Target: MADF domain-containing protein from Neoptera, possibly a single domain of it.

Target sequence: MANLIKFGSTEVFKFIEIYRSHECLWDTSNQNYKNRDMRNAALSSFAEELGIDGFGPKEITTKIKNIRSQYLQEKKKIRASTGTGSSTEDVYHPKLQWFNLLDSFLVASAEPRTTCSNLVS

Starting minibinder: SMKRIRRIIFLIREIRVWSRRFIAVLRAMKDPAKNNPKARKYLKWQSGQNRAYLEYLREELKEELQ

Modelled complex:
């Protein structure tokens, strides 16, 4: 998919800040986490707060998935650099400028509480 | 508007939280007990992360106050 919107660091920080404000989109302990109507309302509000033409709920969902994937990949690199006894000289530190902001709220919600049977409901 | 006021309050609170974290990192960098290569590299990385977000927050607050 061609991505017509280029996000600099300022735009990514704003995206993540808005994402954090919509707890049902990331906090698995939030009572509305599995509520489709509440999640859709949050995505609509998210799109309004961003105010980017052509960047609606679908594009936001994809961006969230990409950001979470990047975050998890960086977490994996950190774990590998501290726990494997590898020959690397240093513990890996993420290059993502916004990693620490994500880590401030996604770590607490990263524990899986959801199974496929829970998601079907 | 209430949205603008809520935004300003959020930004002020967020700056306060992350400024405390940034200051704690700076204090740790001056602590002799943490004067080893691994700790110093981690603390430098942490300070850069916190500074980048604080710079963003300050610019956002400046724009809201115009």
């Amino acid at each position: 998919m061609a991505n017509l919107i280029k996000f600099g660091s300022t735009e990514v920080f704003k995206f993540i800040e808005i994402y954090r404000s919509h707890e049902c989109l990331w906090d698995t302990s939030n009572q509305n986490y599995k509520n489709r109507d509440m999640r859709n309302a949050a995505l609509s509000s998210f799109a309004e707060e961003l105010g980017i033409d052509g960047f609606g709920p679908k594009e936001i969902t994809t961006k969230i998935k990409n950001i979470r994937s990047q975050y998890l990949q960086e977490k994996k690199k950190i774990r590998a650099s501290t726990g494997t006894g590898s020959s690397t000289e240093d513990v890996y530190h993420p290059k993502l400028q916004w990693f620490n902001l994500l880590d401030s709220f996604l770590v607490a919600s990263a524990e899986p509480r959801t199974t496929c049977s829970n998601l079907v409901s | 508007s209430m949205k603008r006021i809520r935004r300003i309050i959020f930004l002020i609170r967020e700056i306060r939280v992350w400024s405390r974290r940034f200051i704690a990192v700076l204090r740790a960098m001056k602590d002799p007990a943490k004067n080893n290569p691994k700790a110093r590299k981690y603390l430098k990385w942490q300070s850069g992360q916190n500074r980048a977000y604080l710079e963003y927050l300050r610019e956002e607050l400046k724009e809201e106050l115009q």

All structures and binding outcomes here are computed predictions, and none has been measured in an experiment.

## Mutant 1

What happens when the binder's arginine 21 goes to tyrosine and tyrosine 42 to phenylalanine?

Result: Predicted affinity falls sharply, and the starting sequence remains the working design. Arg21, in the first helix, only grazed target Ser104, while Tyr42, in the second, rested against target His93. The mutant has no reliable binding position, and the effects of losing a charge and a hydroxyl cannot be separated.

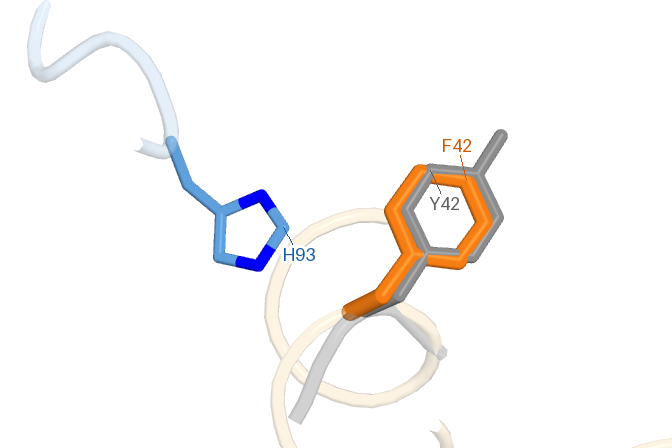
Tyrosine 42 to phenylalanine near target His93, overlaid on the earlier pose, with old side chains gray, new ones orange and target residues blue. Here and below, any dashes link polar atoms that lie close in one sampled model; some don't hold up in repeat predictions, and the text doesn't count them.

## Mutant 2

How does the binder respond to changing glutamate 63 to lysine?

Result: It is predicted to bind more tightly and becomes the working design. Neither side chain keeps a steady hold on the target from this spot late in the second helix, so contacts do not explain the gain.

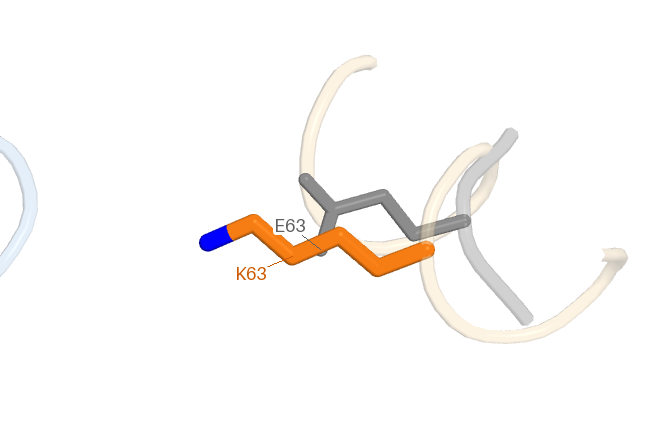
Glutamate 63 to lysine, with no target residue near enough to draw.

## Mutant 3

What comes of proline 37 to arginine, tyrosine 42 to histidine and asparagine 50 to tyrosine, all in the second helix?

Result: Predicted affinity rises greatly, and all three carry forward. Arg37 lies against target Glu89, where proline made no lasting contact. His42 keeps the packing on target His93 and adds a hydrogen bond. Tyr50 leans on target Asn100, which loses its hydrogen bonds from binder positions 46 and 50. The new contacts may outweigh those losses, but no substitution can be credited alone.

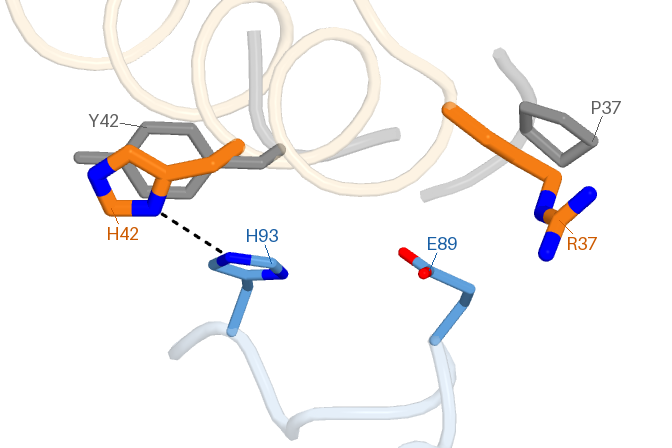
Proline 37 to arginine and tyrosine 42 to histidine, with target Glu89 and His93.

## Mutant 4

How does the binder fare with arginine 7 to alanine and glutamine 49 to asparagine?

Result: It is predicted to bind far more weakly, so both are dropped. Ala7, in the first helix, cannot form arginine's salt bridge with target Glu17. Gln49, in the second, hydrogen-bonded to the target backbone at Leu96 and Asn100. Asparagine, one carbon shorter, only touches target Gln97, probably because it lacks the reach. Either loss could matter.

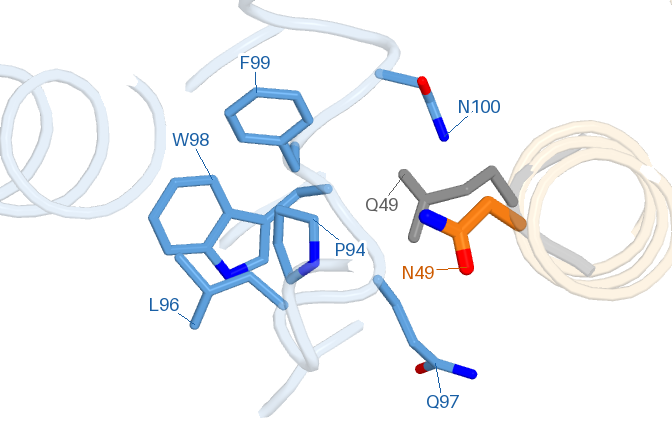
Glutamine 49 to asparagine, with target Leu96, Gln97 and Asn100.

## Mutant 5

What does tyrosine 56 to valine do?

Result: This substitution is predicted to diminish binding severely and is discarded. From the second helix, Tyr56 covered target Thr10, Phe13 and Lys14 and hydrogen-bonded to Glu17. With valine, no dependable complex emerges. A small branched side chain presumably cannot replace a broad ring with a polar tip.

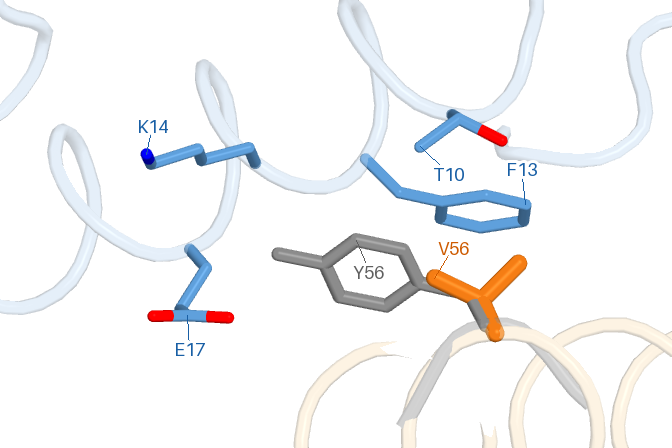
Tyrosine 56 to valine, overlaid on the earlier pose, with target Thr10, Phe13, Lys14 and Glu17.

## Mutant 6

What follows from arginine 37 to histidine, histidine 42 to leucine and glutamate 60 to aspartate?

Result: Predicted affinity falls steeply, and the working design stands. His37 loses the contact with target Glu89. Leu42 still meets target His93, but its hydrocarbon side chain cannot hydrogen-bond. Asp60 gives up a faint touch on target Thr10 and Lys14. Two contacts gained in mutant 3 vanish together, which may account for the drop.

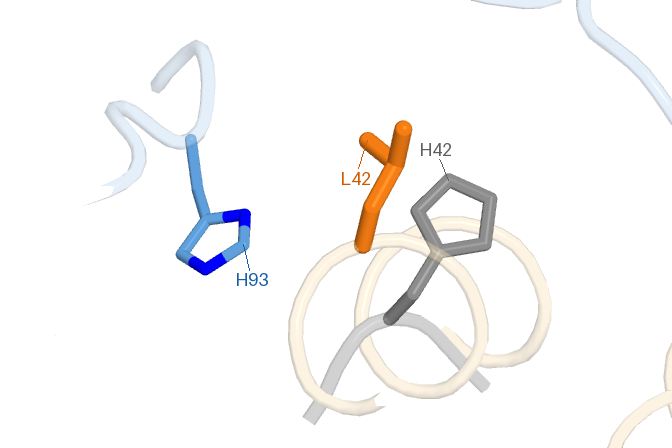
Histidine 42 to leucine, with target His93.

## Mutant 7

Where do histidine 42 to glutamate, tryptophan 45 to tyrosine and glutamine 49 to asparagine lead?

Result: The mutant is predicted to bind much more weakly and is set aside. These residues line one face of the second helix. Trp45 lay across target His93, Pro94 and Phe99 and hydrogen-bonded to the Pro94 backbone, flanked by the hydrogen bonds of His42 and Gln49. With all three replaced, the binder's placement is uncertain, as is each substitution's share of the loss.

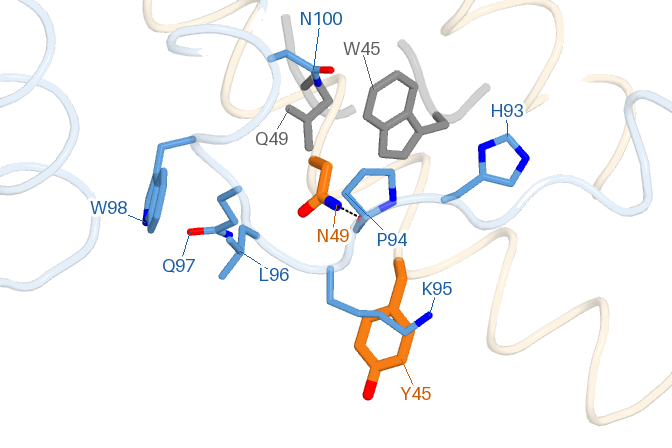
Tryptophan 45 to tyrosine and glutamine 49 to asparagine, with target His93, Pro94, Leu96 and Asn100.

## Mutant 8

What is the effect of alanine 52 to valine with tyrosine 53 to histidine?

Result: The pair is predicted to boost binding and joins the working design. Both second-helix positions keep their target partners: Phe13 and Gln97 for Val52, and Phe13 and Leu101 for His53. Valine may fill more space and the smaller ring may fit more snugly, but the unchanged partners leave the cause open.

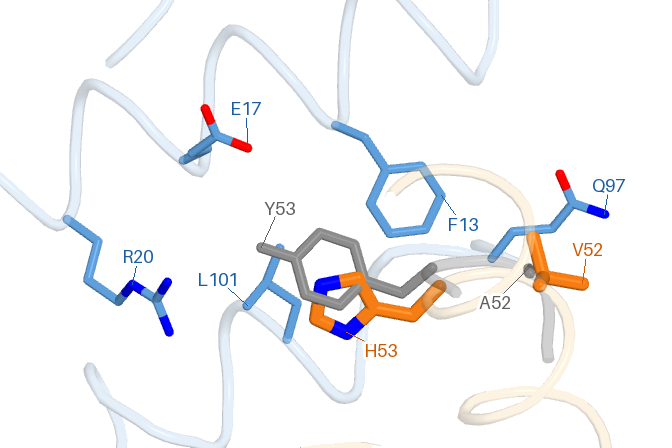
Alanine 52 to valine and tyrosine 53 to histidine, with target Phe13, Gln97 and Leu101.

## Mutant 9

What if leucine 11 goes to lysine, lysine 38 to glutamate and glutamine 49 to tyrosine?

Result: Predicted affinity falls a long way, and none is kept. Leu11 only brushed target Glu17, while Lys38 used its backbone to hydrogen-bond with target Thr88 and Glu89. The mutant finds no convincing position. Glu38 might be repelled by Glu89, and bulky Tyr49 might not reproduce glutamine's bonds to the target backbone.

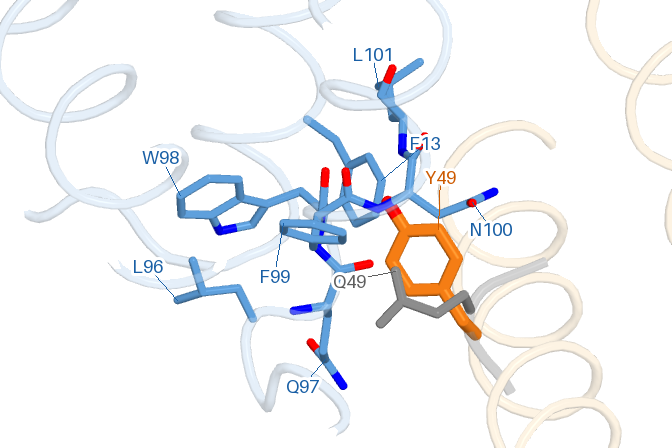
Glutamine 49 to tyrosine, overlaid on the earlier pose, with target Leu96, Gln97 and Asn100.

## Mutant 10

How do histidine 42 to arginine and glutamine 49 to asparagine play out together?

Result: They are predicted to diminish binding greatly, leaving the working design unchanged. Both original residues hydrogen-bonded to the target, at His93 and along the backbone respectively, and the mutant cannot be placed reliably. Every mutant with Asn49 so far has fared badly, though always alongside other substitutions.

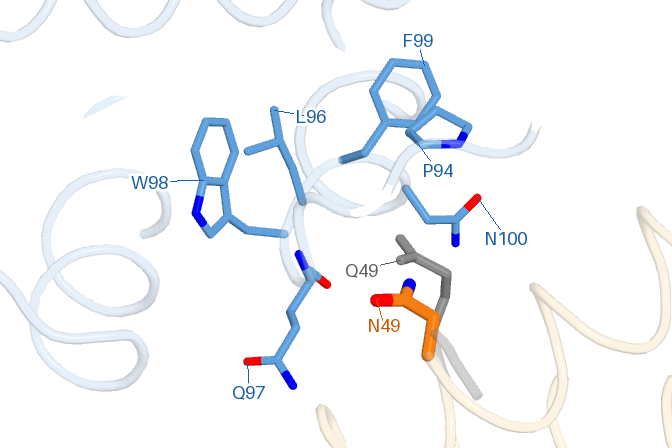
Glutamine 49 to asparagine, overlaid on the earlier pose, with target Leu96, Gln97 and Asn100.

## Mutant 11

What does histidine 53 to isoleucine bring?

Result: The mutant is predicted to bind more weakly, so histidine stays. Ile53 retains target Phe13 and Leu101 and adds Asn100, which binder Trp45 and Tyr50 now touch as well. Extra contacts are therefore no guarantee of a gain. Binder Glu60 also comes near target Glu17, and repulsion between these acids may contribute.

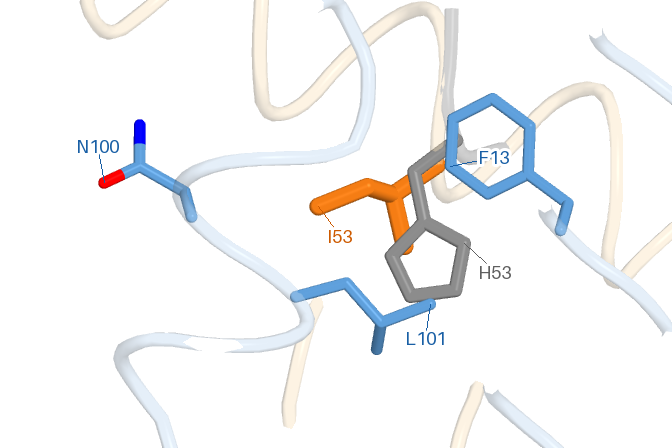
Histidine 53 to isoleucine, with target Phe13, Asn100 and Leu101.

## Mutant 12

What about leucine 11 to isoleucine, in the first helix?

Result: Predicted affinity is essentially unchanged, and the working design keeps leucine. A marginal contact with target Glu17 disappears, while binder Tyr56 gains packing against that residue. This peripheral position seems to accept either of these similar hydrophobic side chains.

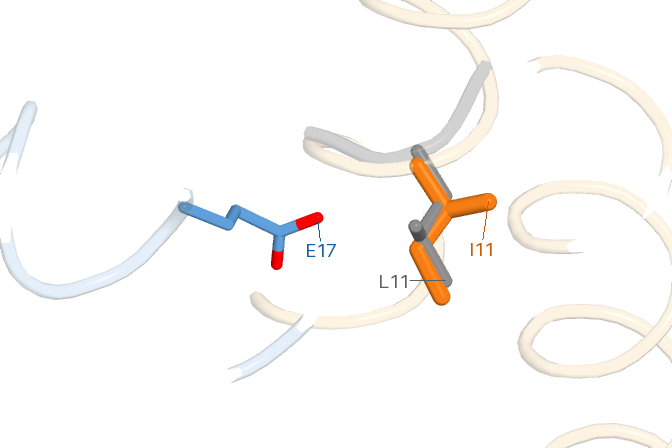
Leucine 11 to isoleucine, with target Glu17.

## Mutant 13

How does the binder take glutamate 14 to histidine plus tryptophan 45 to glutamine?

Result: It is predicted to bind far more weakly, and neither substitution is adopted. Glu14, in the first helix, formed a salt bridge with target Arg20, and Trp45 spanned target His93, Pro94 and Phe99. With the negative charge and the large ring both gone, no trustworthy complex is modelled.

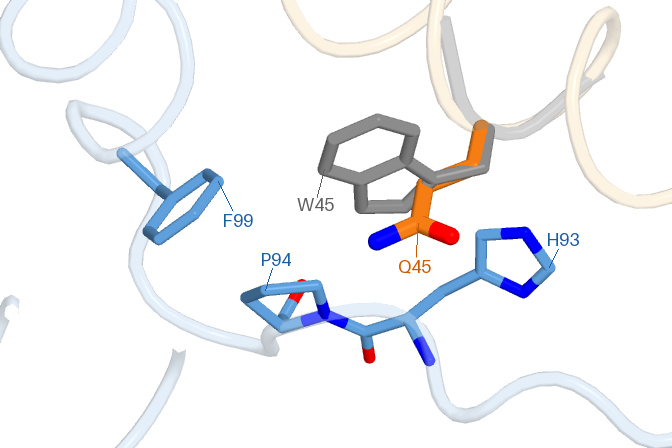
Tryptophan 45 to glutamine, overlaid on the earlier pose, with target His93, Pro94 and Phe99.

## Mutant 14

What happens with arginine 7 to aspartate?

Result: Predicted affinity falls drastically, so arginine remains. Arg7 paired with target Glu17 while sitting near the like-charged target Lys14. Aspartate might suit that lysine, yet the mutant has no clear binding position. The salt bridge appears to count for more, consistent with the loss in the mutant carrying Ala7.

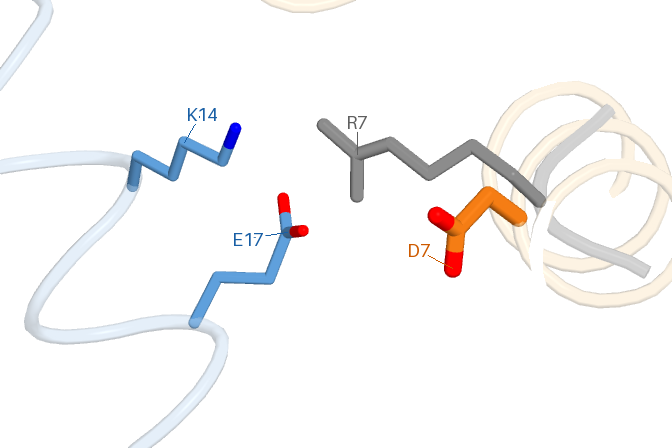
Arginine 7 to aspartate, overlaid on the earlier pose, with target Lys14 and Glu17.

## Mutant 15

What does tryptophan 45 to glutamine do by itself?

Result: It is predicted to diminish binding heavily and is rejected. Again the binder cannot be positioned with confidence, so mutant 13's loss need not involve position 14. Glutamine can donate a hydrogen bond, but probably cannot replace tryptophan's wide, flat surface against target His93, Pro94 and Phe99.

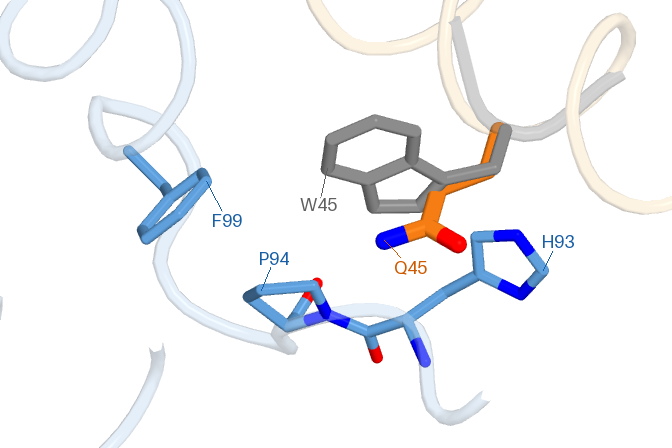
Tryptophan 45 to glutamine, overlaid on the earlier pose, with target His93, Pro94 and Phe99.

## Mutant 16

What comes of lysine 41 to glutamate together with histidine 53 to tyrosine?

Result: Predicted affinity falls, and the working design holds. Lys41, in the second helix, rested on target His93, which the shorter glutamate scarcely reaches. Tyr53 meets target Phe13 and Leu101 as histidine did, and binder Tyr50 regains contact with target Asn100. Either the thinner contact at 41 or the return to tyrosine could be responsible.

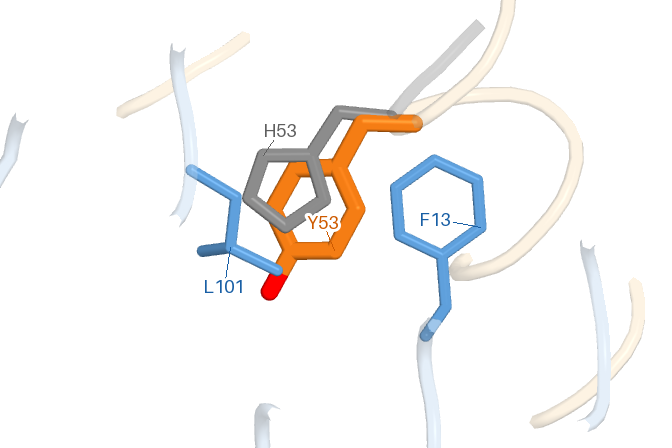
Histidine 53 to tyrosine, with target Phe13 and Leu101.

## Mutant 17

How does the binder fare with arginine 37 to proline, lysine 41 to glutamate and tryptophan 45 to tyrosine?

Result: It is predicted to bind much more weakly, and all three are left behind. The original residues lay along the target stretch from Glu89 to Phe99, and without them no credible complex forms. Tyrosine may be too small a stand-in for tryptophan, but it is never tried alone.

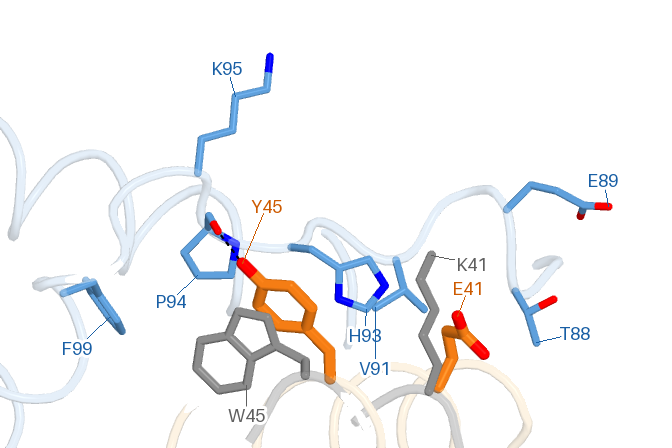
Lysine 41 to glutamate and tryptophan 45 to tyrosine, with target Glu89, His93, Pro94 and Phe99.

## What the target wants

The best design is mutant 8, predicted to bind far more tightly than the start. It carries Arg37, His42, Tyr50, Val52, His53 and Lys63.

Final sequence: SMKRIRRIIFLIREIRVWSRRFIAVLRAMKDPAKNNRKARKHLKWQSGQYRVHLEYLREELKKELQ

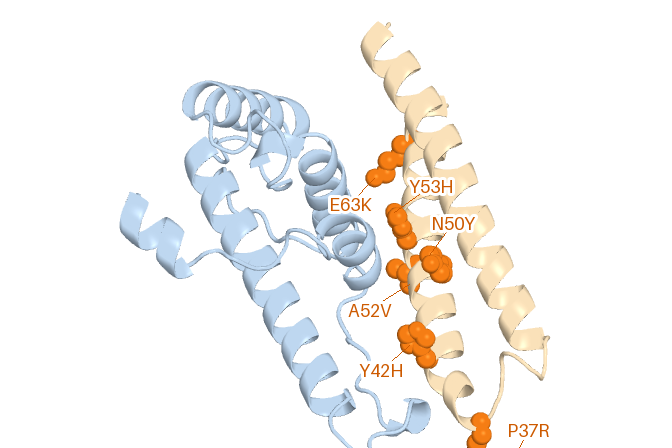
The final complex, with the target pale blue, the binder pale orange and side chains that differ from the start as orange spheres.

The predictions most clearly favor three binder residues: Trp45, a large ring across target His93, Pro94 and Phe99; Tyr56, an aromatic ring over target Phe13 with a hydroxyl for Glu17; and Arg7, a positive partner for that same glutamate. At position 53, beside target Phe13 and Leu101, they prefer histidine to isoleucine.

Evidence from combined substitutions also favors Gln49, long enough to hydrogen-bond with the target backbone, and His42, a polar ring for target His93. The long side chains of Arg37 and Lys41 and the compact, hydrophobic Val52 have similar support. Glu14 pairs with target Arg20, though its value is never isolated. Lys63 improves predicted binding without steady contact.

The predictions argue against trading the rings at 45 and 56 for smaller side chains, placing an acid at 7 and, less certainly, replacing Gln49 or His42.